# Nanobody substitutions against the molybdopterin synthase sulfur carrier subunit

Bacterial target: MKINLIFYAVLQETISEDPLLLEVKKDCTAEQVLELLAEKFPQAAPILKSTRLANEDEYVGKQTLLIEGAEYCLIPPVSGG

Starting nanobody, numbered sequentially: QVQLQESGGGLVQPGGSLRLSCAASGSISPLSEVGWYRQAPGKQREPVAISDIFGRTTYAEPVKGRFTISRDNAQNKVYLQMNSLKPEDTAVYYCWLYKILRRTESWGQGTQVTVSS

A model of the two together, with the target as the first chain:
Amino acid sequence: MKINLIFYAVLQETISEDPLLLEVKKDCTAEQVLELLAEKFPQAAPILKSTRLANEDEYVGKQTLLIEGAEYCLIPPVSGG
Amino acid sequence: QVQLQESGGGLVQPGGSLRLSCAASGSISPLSEVGWYRQAPGKQREPVAISDIFGRTTYAEPVKGRFTISRDNAQNKVYLQMNSLKPEDTAVYYCWLYKILRRTESWGQGTQVTVSS
């Protein structure tokens, strides 16, 4: 199944400023997407450990199944400053 | 589409204070950046104060230490506290909201602030 990923803040610099279309397995969870991204982008792996997915309205739980064709924003941890 | 309505502008003497309010017609999502821009006569609209989704604030240099942005997501409001006002702060002030997932902006109609003796 395909999902669209939008990167925020430092993730734009370490992964992409543009949306990423990602093909994932059926019944993929938010946590599994974060693991896949850490494998594809090792430079972002430390940040991704504390990154959360969010949809238009709210943050998505780690075990939540993602929806085909949906858009999700990756929100990194707050840095000091 | 979120609709924004500013209030609290007016005429004030130099050194005075004003508090601007911005009411949003819908929920202000936690995934929204909010802010205030201003446009003085004959100038382009410029940022004054921005609050990101983490609540971190950025201020234009001329207003640092004098202006404070805040937001109340429960009441769908954004505020700008303006202290130690100067004639140079005279402008139309616009509320601004940016939805980061949709990459869309929303603007208020503006409220006039005039700082004059």

All structures and binding effects here come from computation, not measurement.

## R56->P + I100->L + R103->K

Would these binder substitutions be a gain or a loss for binding?

Result: A predicted loss. In the parent sequence, R56 hydrogen-bonds to target S79, I100 packs against target Y8 and C73, and R103 grazes target P19. The mutant has no reliable pose, leaving the cause open.

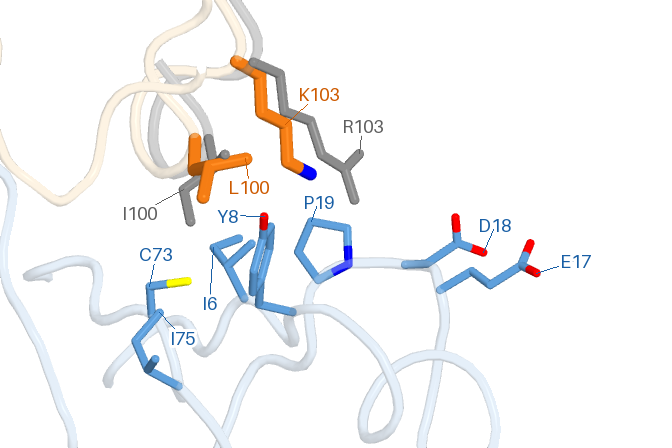
I100->L + R103->K overlaid on the parent pose near target Y8, P19 and C73, with old side chains gray, new ones orange and target residues blue. Here and below, any dashes link polar atoms that lie close in one sampled model; the text counts only contacts that most of the models share.

## S29->R

Is this CDR1 mutant expected to bind worse?

Result: No, about equally. Like serine, arginine only brushes target E56 and D57, forming no salt bridge despite their opposite charge.

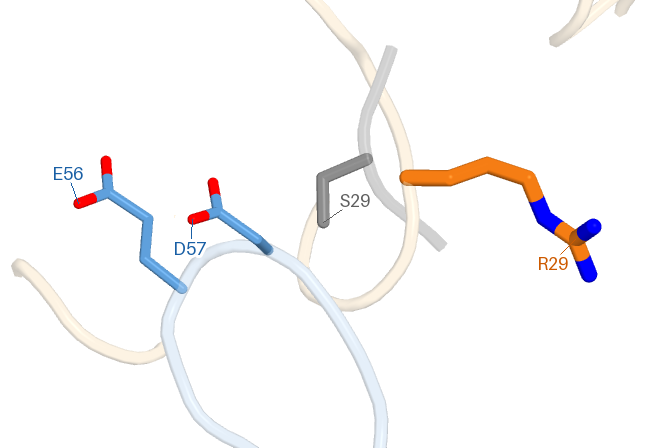
S29->R beside target E56 and D57.

## L31->V + L101->P + R103->K

Is predicted binding better or worse than the parent's?

Result: Worse. Binder L31 normally rests on target A54 and I75, and L101 on target N55, E56 and E71 through C73. Shorter side chains may underfill both sites, but the mutant's placement is uncertain.

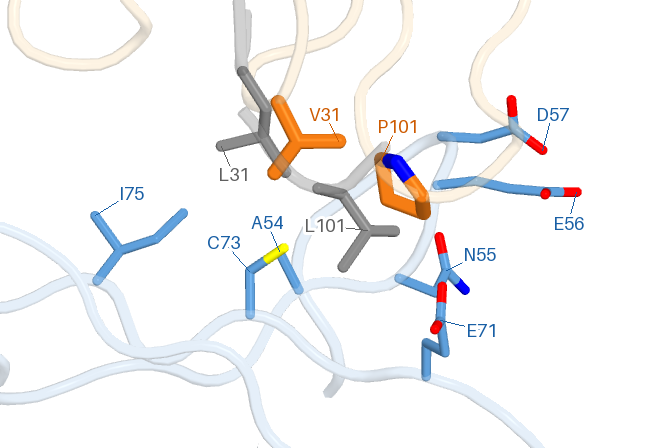
L31->V + L101->P near target A54, C73 and I75.

## E33->D + I100->Y + L101->F

Does this mutant leave predicted binding unchanged?

Result: No, it goes down. Aspartate shortens the side chain that hydrogen-bonds to target Y8, while two rings add bulk to CDR3. Without a dependable pose, neither explanation can be checked.

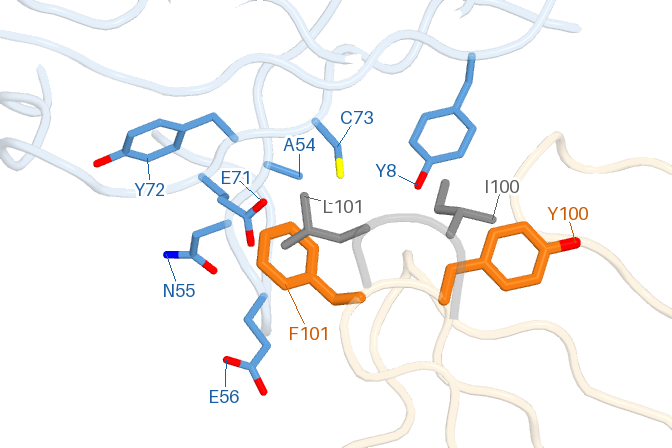
I100->Y + L101->F near target Y8 and C73.

## L31->T

Would threonine here be a gain or a loss?

Result: A predicted loss, with no convincing pose. Short, polar threonine probably cannot replace leucine against the nonpolar target residues A54 and I75.

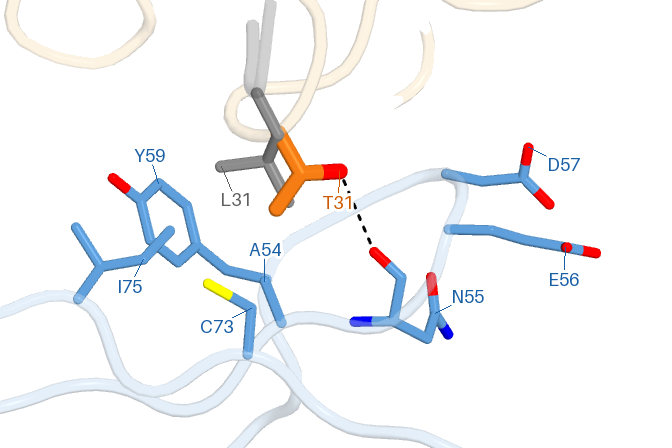
L31->T near target A54 and I75.

## F54->L + R102->Y + R103->F

Is this mutant expected to bind worse?

Result: Yes, worse. It removes the CDR2 ring lying on target Y8, I75, P76 and V78, and the charge pairing binder R102 with target E56 and E71. Its own contacts are unresolved.

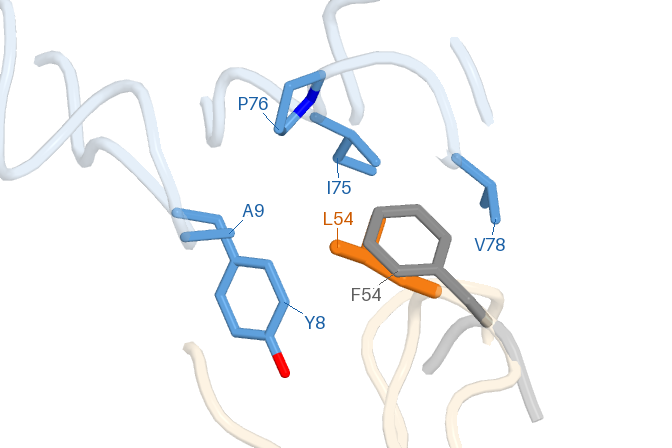
F54->L near target Y8, I75, P76 and V78.

## S29->T + F54->Y + L101->M

Do these substitutions leave the nanobody binding better or worse?

Result: Far better in the prediction, and this becomes the parent sequence. Binder T29 now packs against target D57. Y54 keeps an aromatic ring, meets target P77 and hydrogen-bonds to the target's P76 backbone. M101 retains leucine's partners, although I100 loses target C73. The new hydrogen bond plausibly helps, but the three substitutions share the credit.

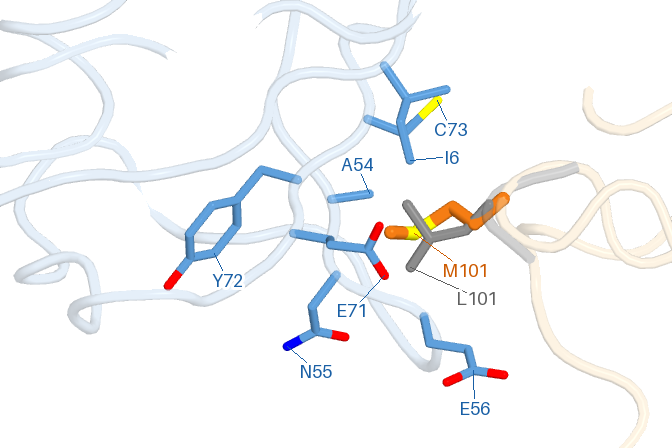
L101->M among target N55, E56, E71, Y72 and C73.

## P30->R

Does P30->R leave predicted binding unchanged?

Result: Yes, roughly, so proline stays. Arginine packs against target Y59, which proline only skims. Binder L31 gains target E56 and R103 bonds to the target's F7 backbone, but L31 loses target E58 and I75, and R102 stops packing on E56. These shifts may cancel.

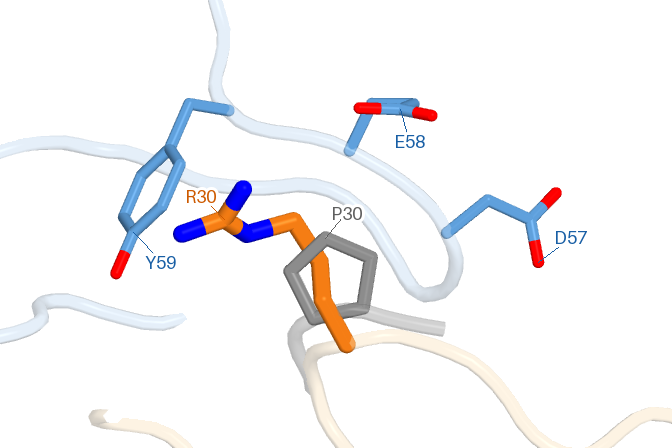
P30->R beside target D57, E58 and Y59.

## L31->F + Y54->G + R56->L

Would this combination be a gain or a loss?

Result: A large predicted loss. Binder F31 adds contacts with target D57 and Y59, but glycine gives up the packing and hydrogen bond of Y54, and L56 loses target V78. Binder T29 and R103 also let go of target D57 and E17. The missing tyrosine is a likely contributor.

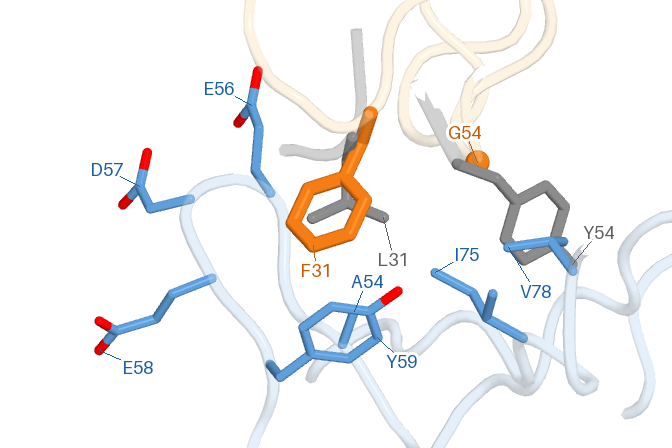
L31->F + Y54->G near target Y59, I75 and V78.

## I53->L + R56->S + R102->G

Is this mutant expected to bind worse?

Result: Yes, far worse, and it cannot be placed reliably. It reshapes the side chain on target Y8 and I75, shortens the one on target V78 and removes the salt bridges to target E56 and E71. Any of these could matter.

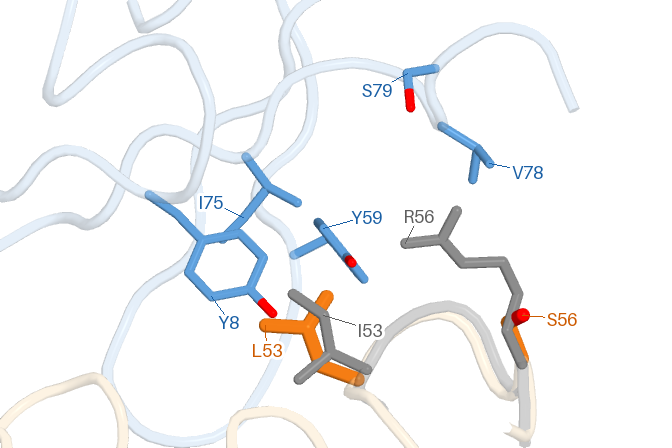
I53->L + R56->S near target Y8, I75 and V78.

## L31->M

Does methionine leave predicted binding better or worse?

Result: Better, and it joins the parent sequence. Binder M31 keeps target A54, E58 and I75 and adds E56, D57 and Y59. Its backbone hydrogen-bonds to that of D57, and binder T29 and R103 gain bonds to the target backbone at D57 and F7, respectively. A long, flexible side chain seems to let CDR1 settle against this loop.

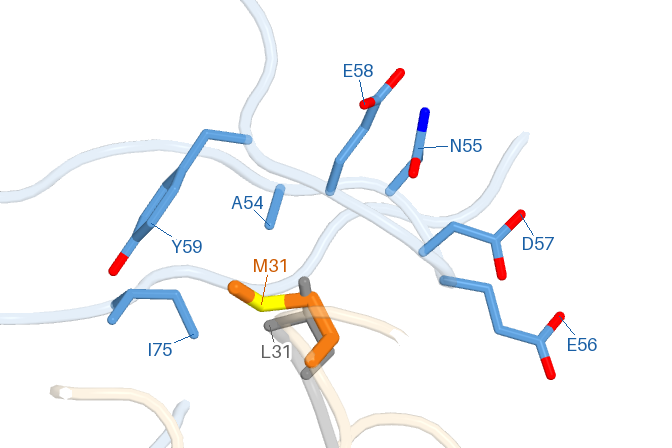
L31->M against target A54, E56 through Y59, and I75.

## I100->Y

Does I100->Y leave predicted binding unchanged?

Result: No, it drops sharply. Tyrosine still packs on target Y8 and adds a hydrogen bond to it through its own backbone, while binder R103 loses its bond to target E17. These contacts hardly explain so large a drop; the ring may be too bulky.

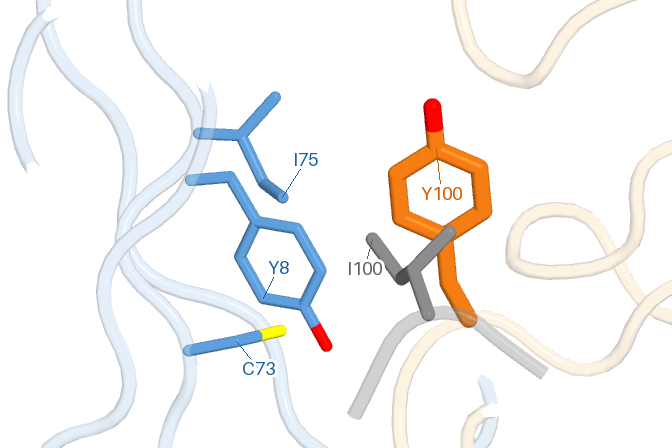
I100->Y near target Y8, C73 and I75.

## P30->A + M31->L + R103->Q

Would these substitutions be a gain or a loss?

Result: A large predicted loss. Binder A30 stays peripheral, but L31 loses target D57 and Y59, and both CDR1 hydrogen bonds to D57 disappear. Q103 lacks arginine's bonds to the target backbone at F7 and E17. Both binder loops probably contribute.

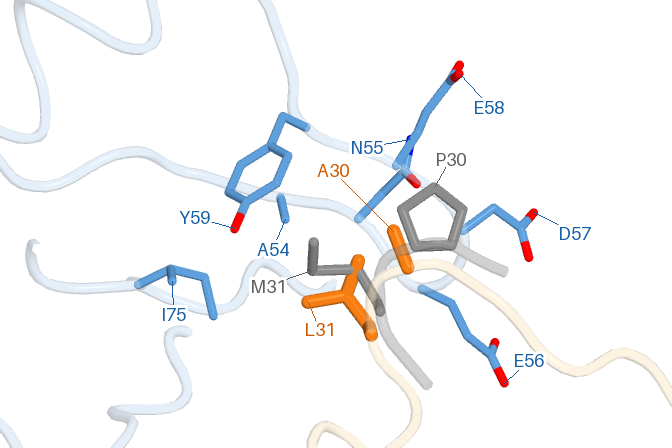
P30->A + M31->L near target D57 and Y59.

## Y54->F + K99->I + R102->I

Is this mutant expected to bind worse?

Result: Yes, far worse, with no trustworthy pose. Phenylalanine lacks the hydroxyl to bond with target P76, and I102 cannot form salt bridges. Binder K99 has no lasting target contact in the parent, though an indirect effect is possible.

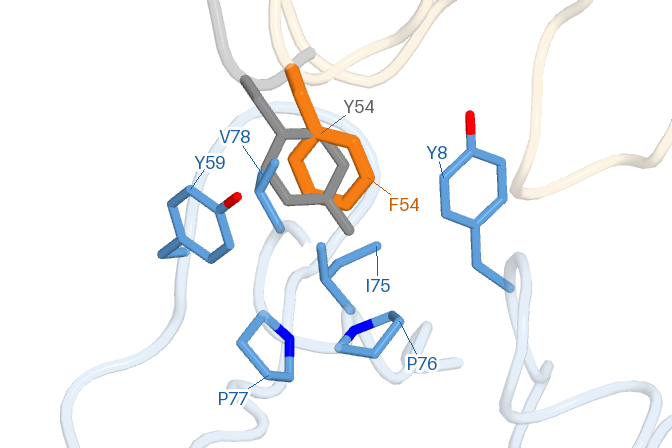
Y54->F near target Y8, I75 and P76.

## M31->L + R56->I + M101->I

Is predicted binding better or worse than the parent's?

Result: Far worse. Binder L31 loses target E56, D57 and I75, T29 loses its bond to D57, and I56 scarcely reaches target V78. I101 loses target I6, E71 and Y72, suggesting that branched isoleucine lacks methionine's reach.

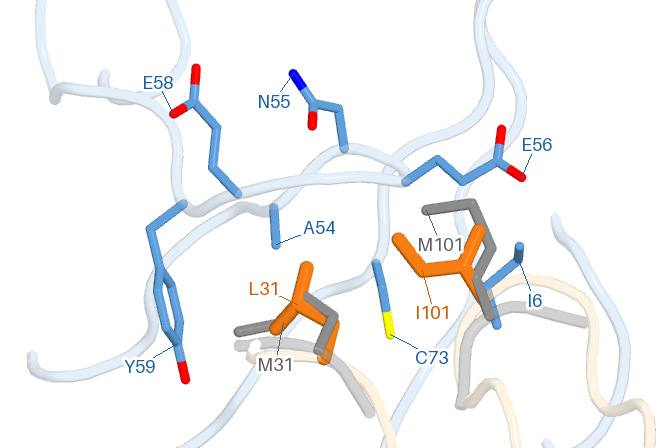
M31->L + M101->I near target I6, E56, Y59 and C73.

## R102->Y

Does R102->Y leave predicted binding unchanged?

Result: Yes, essentially, and arginine stays. Tyrosine gives up the salt bridges to target E56 and E71 but packs against E56 and hydrogen-bonds to it. Positive charge therefore seems dispensable here, and this substitution alone is unlikely to explain the loss with F54->L + R102->Y + R103->F.

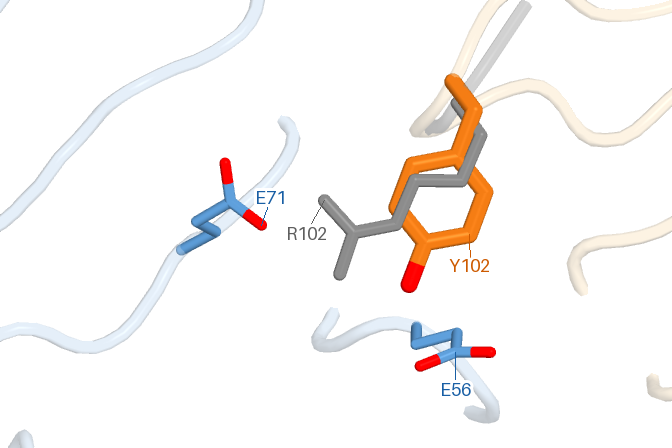
R102->Y beside target E56 and E71.

## Y54->N + I100->T + R102->K

Would this mutant be a gain or a loss?

Result: A large predicted loss. Lysine keeps the charge, but two side chains that pack on target Y8 become small and polar. Lost nonpolar packing is a plausible cause, though the pose is too uncertain to tell.

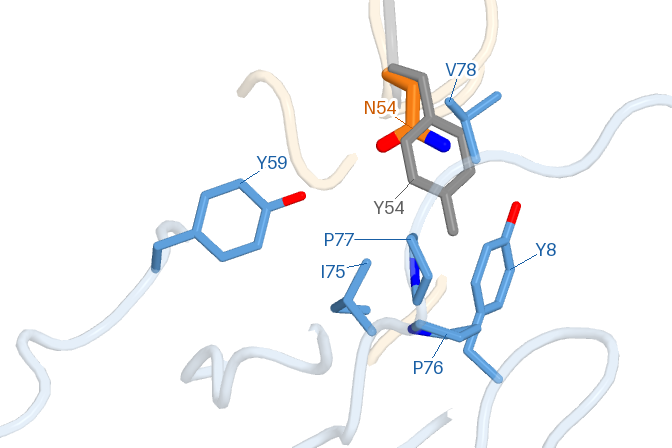
Y54->N overlaid on the parent pose near target Y8, I75 and P76.

## R103->F

Is the R103->F mutant expected to bind worse?

Result: Yes, worse. Phenylalanine packs on target I6 but cannot replace arginine's hydrogen bonds to the target backbone at F7 and E17. The backbone bond between binder M31 and target D57 also goes. Hydrogen bonding appears more useful here than added packing.

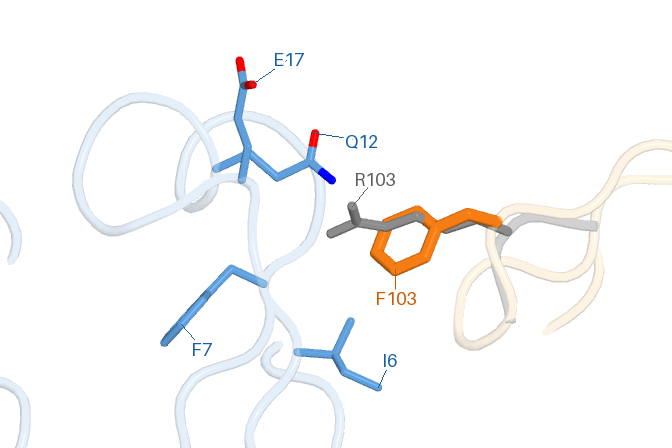
R103->F near target I6, F7 and E17.

## What the target wants

The best design carries S29->T + L31->M + F54->Y + L101->M. It is predicted to bind far better than the start, with a moderately confident interface.

Final sequence: QVQLQESGGGLVQPGGSLRLSCAASGSITPMSEVGWYRQAPGKQREPVAISDIYGRTTYAEPVKGRFTISRDNAQNKVYLQMNSLKPEDTAVYYCWLYKIMRRTESWGQGTQVTVSS

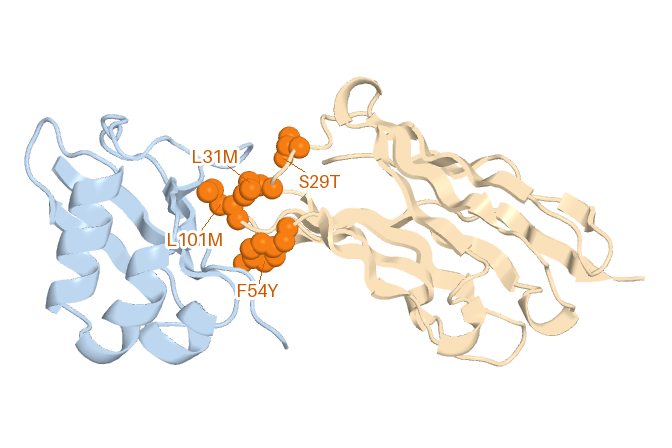
The final complex, with the target pale blue, the binder pale orange and substituted side chains as orange spheres.

The predictions favor flexible methionine at binder position 31, against target A54, I75 and the E56 to Y59 loop, with T29 bonding to target D57. Around target Y8, they favor keeping E33 for its hydrogen bond, I53 and I100 for nonpolar packing, and Y54, which also bonds to target P76. Binder M101 spans target I6, N55, E56 and E71 through C73, while R103 bonds to the target backbone. The preferences at 29, 33, 53, 54 and 101 rest only on combined substitutions.

Binder position 102 accepts arginine or tyrosine, both able to bond with target E56, and position 30 tolerates arginine. The predictions argue against threonine at 31, tyrosine at 100, phenylalanine at 103 and, less directly, losing the ring at 54.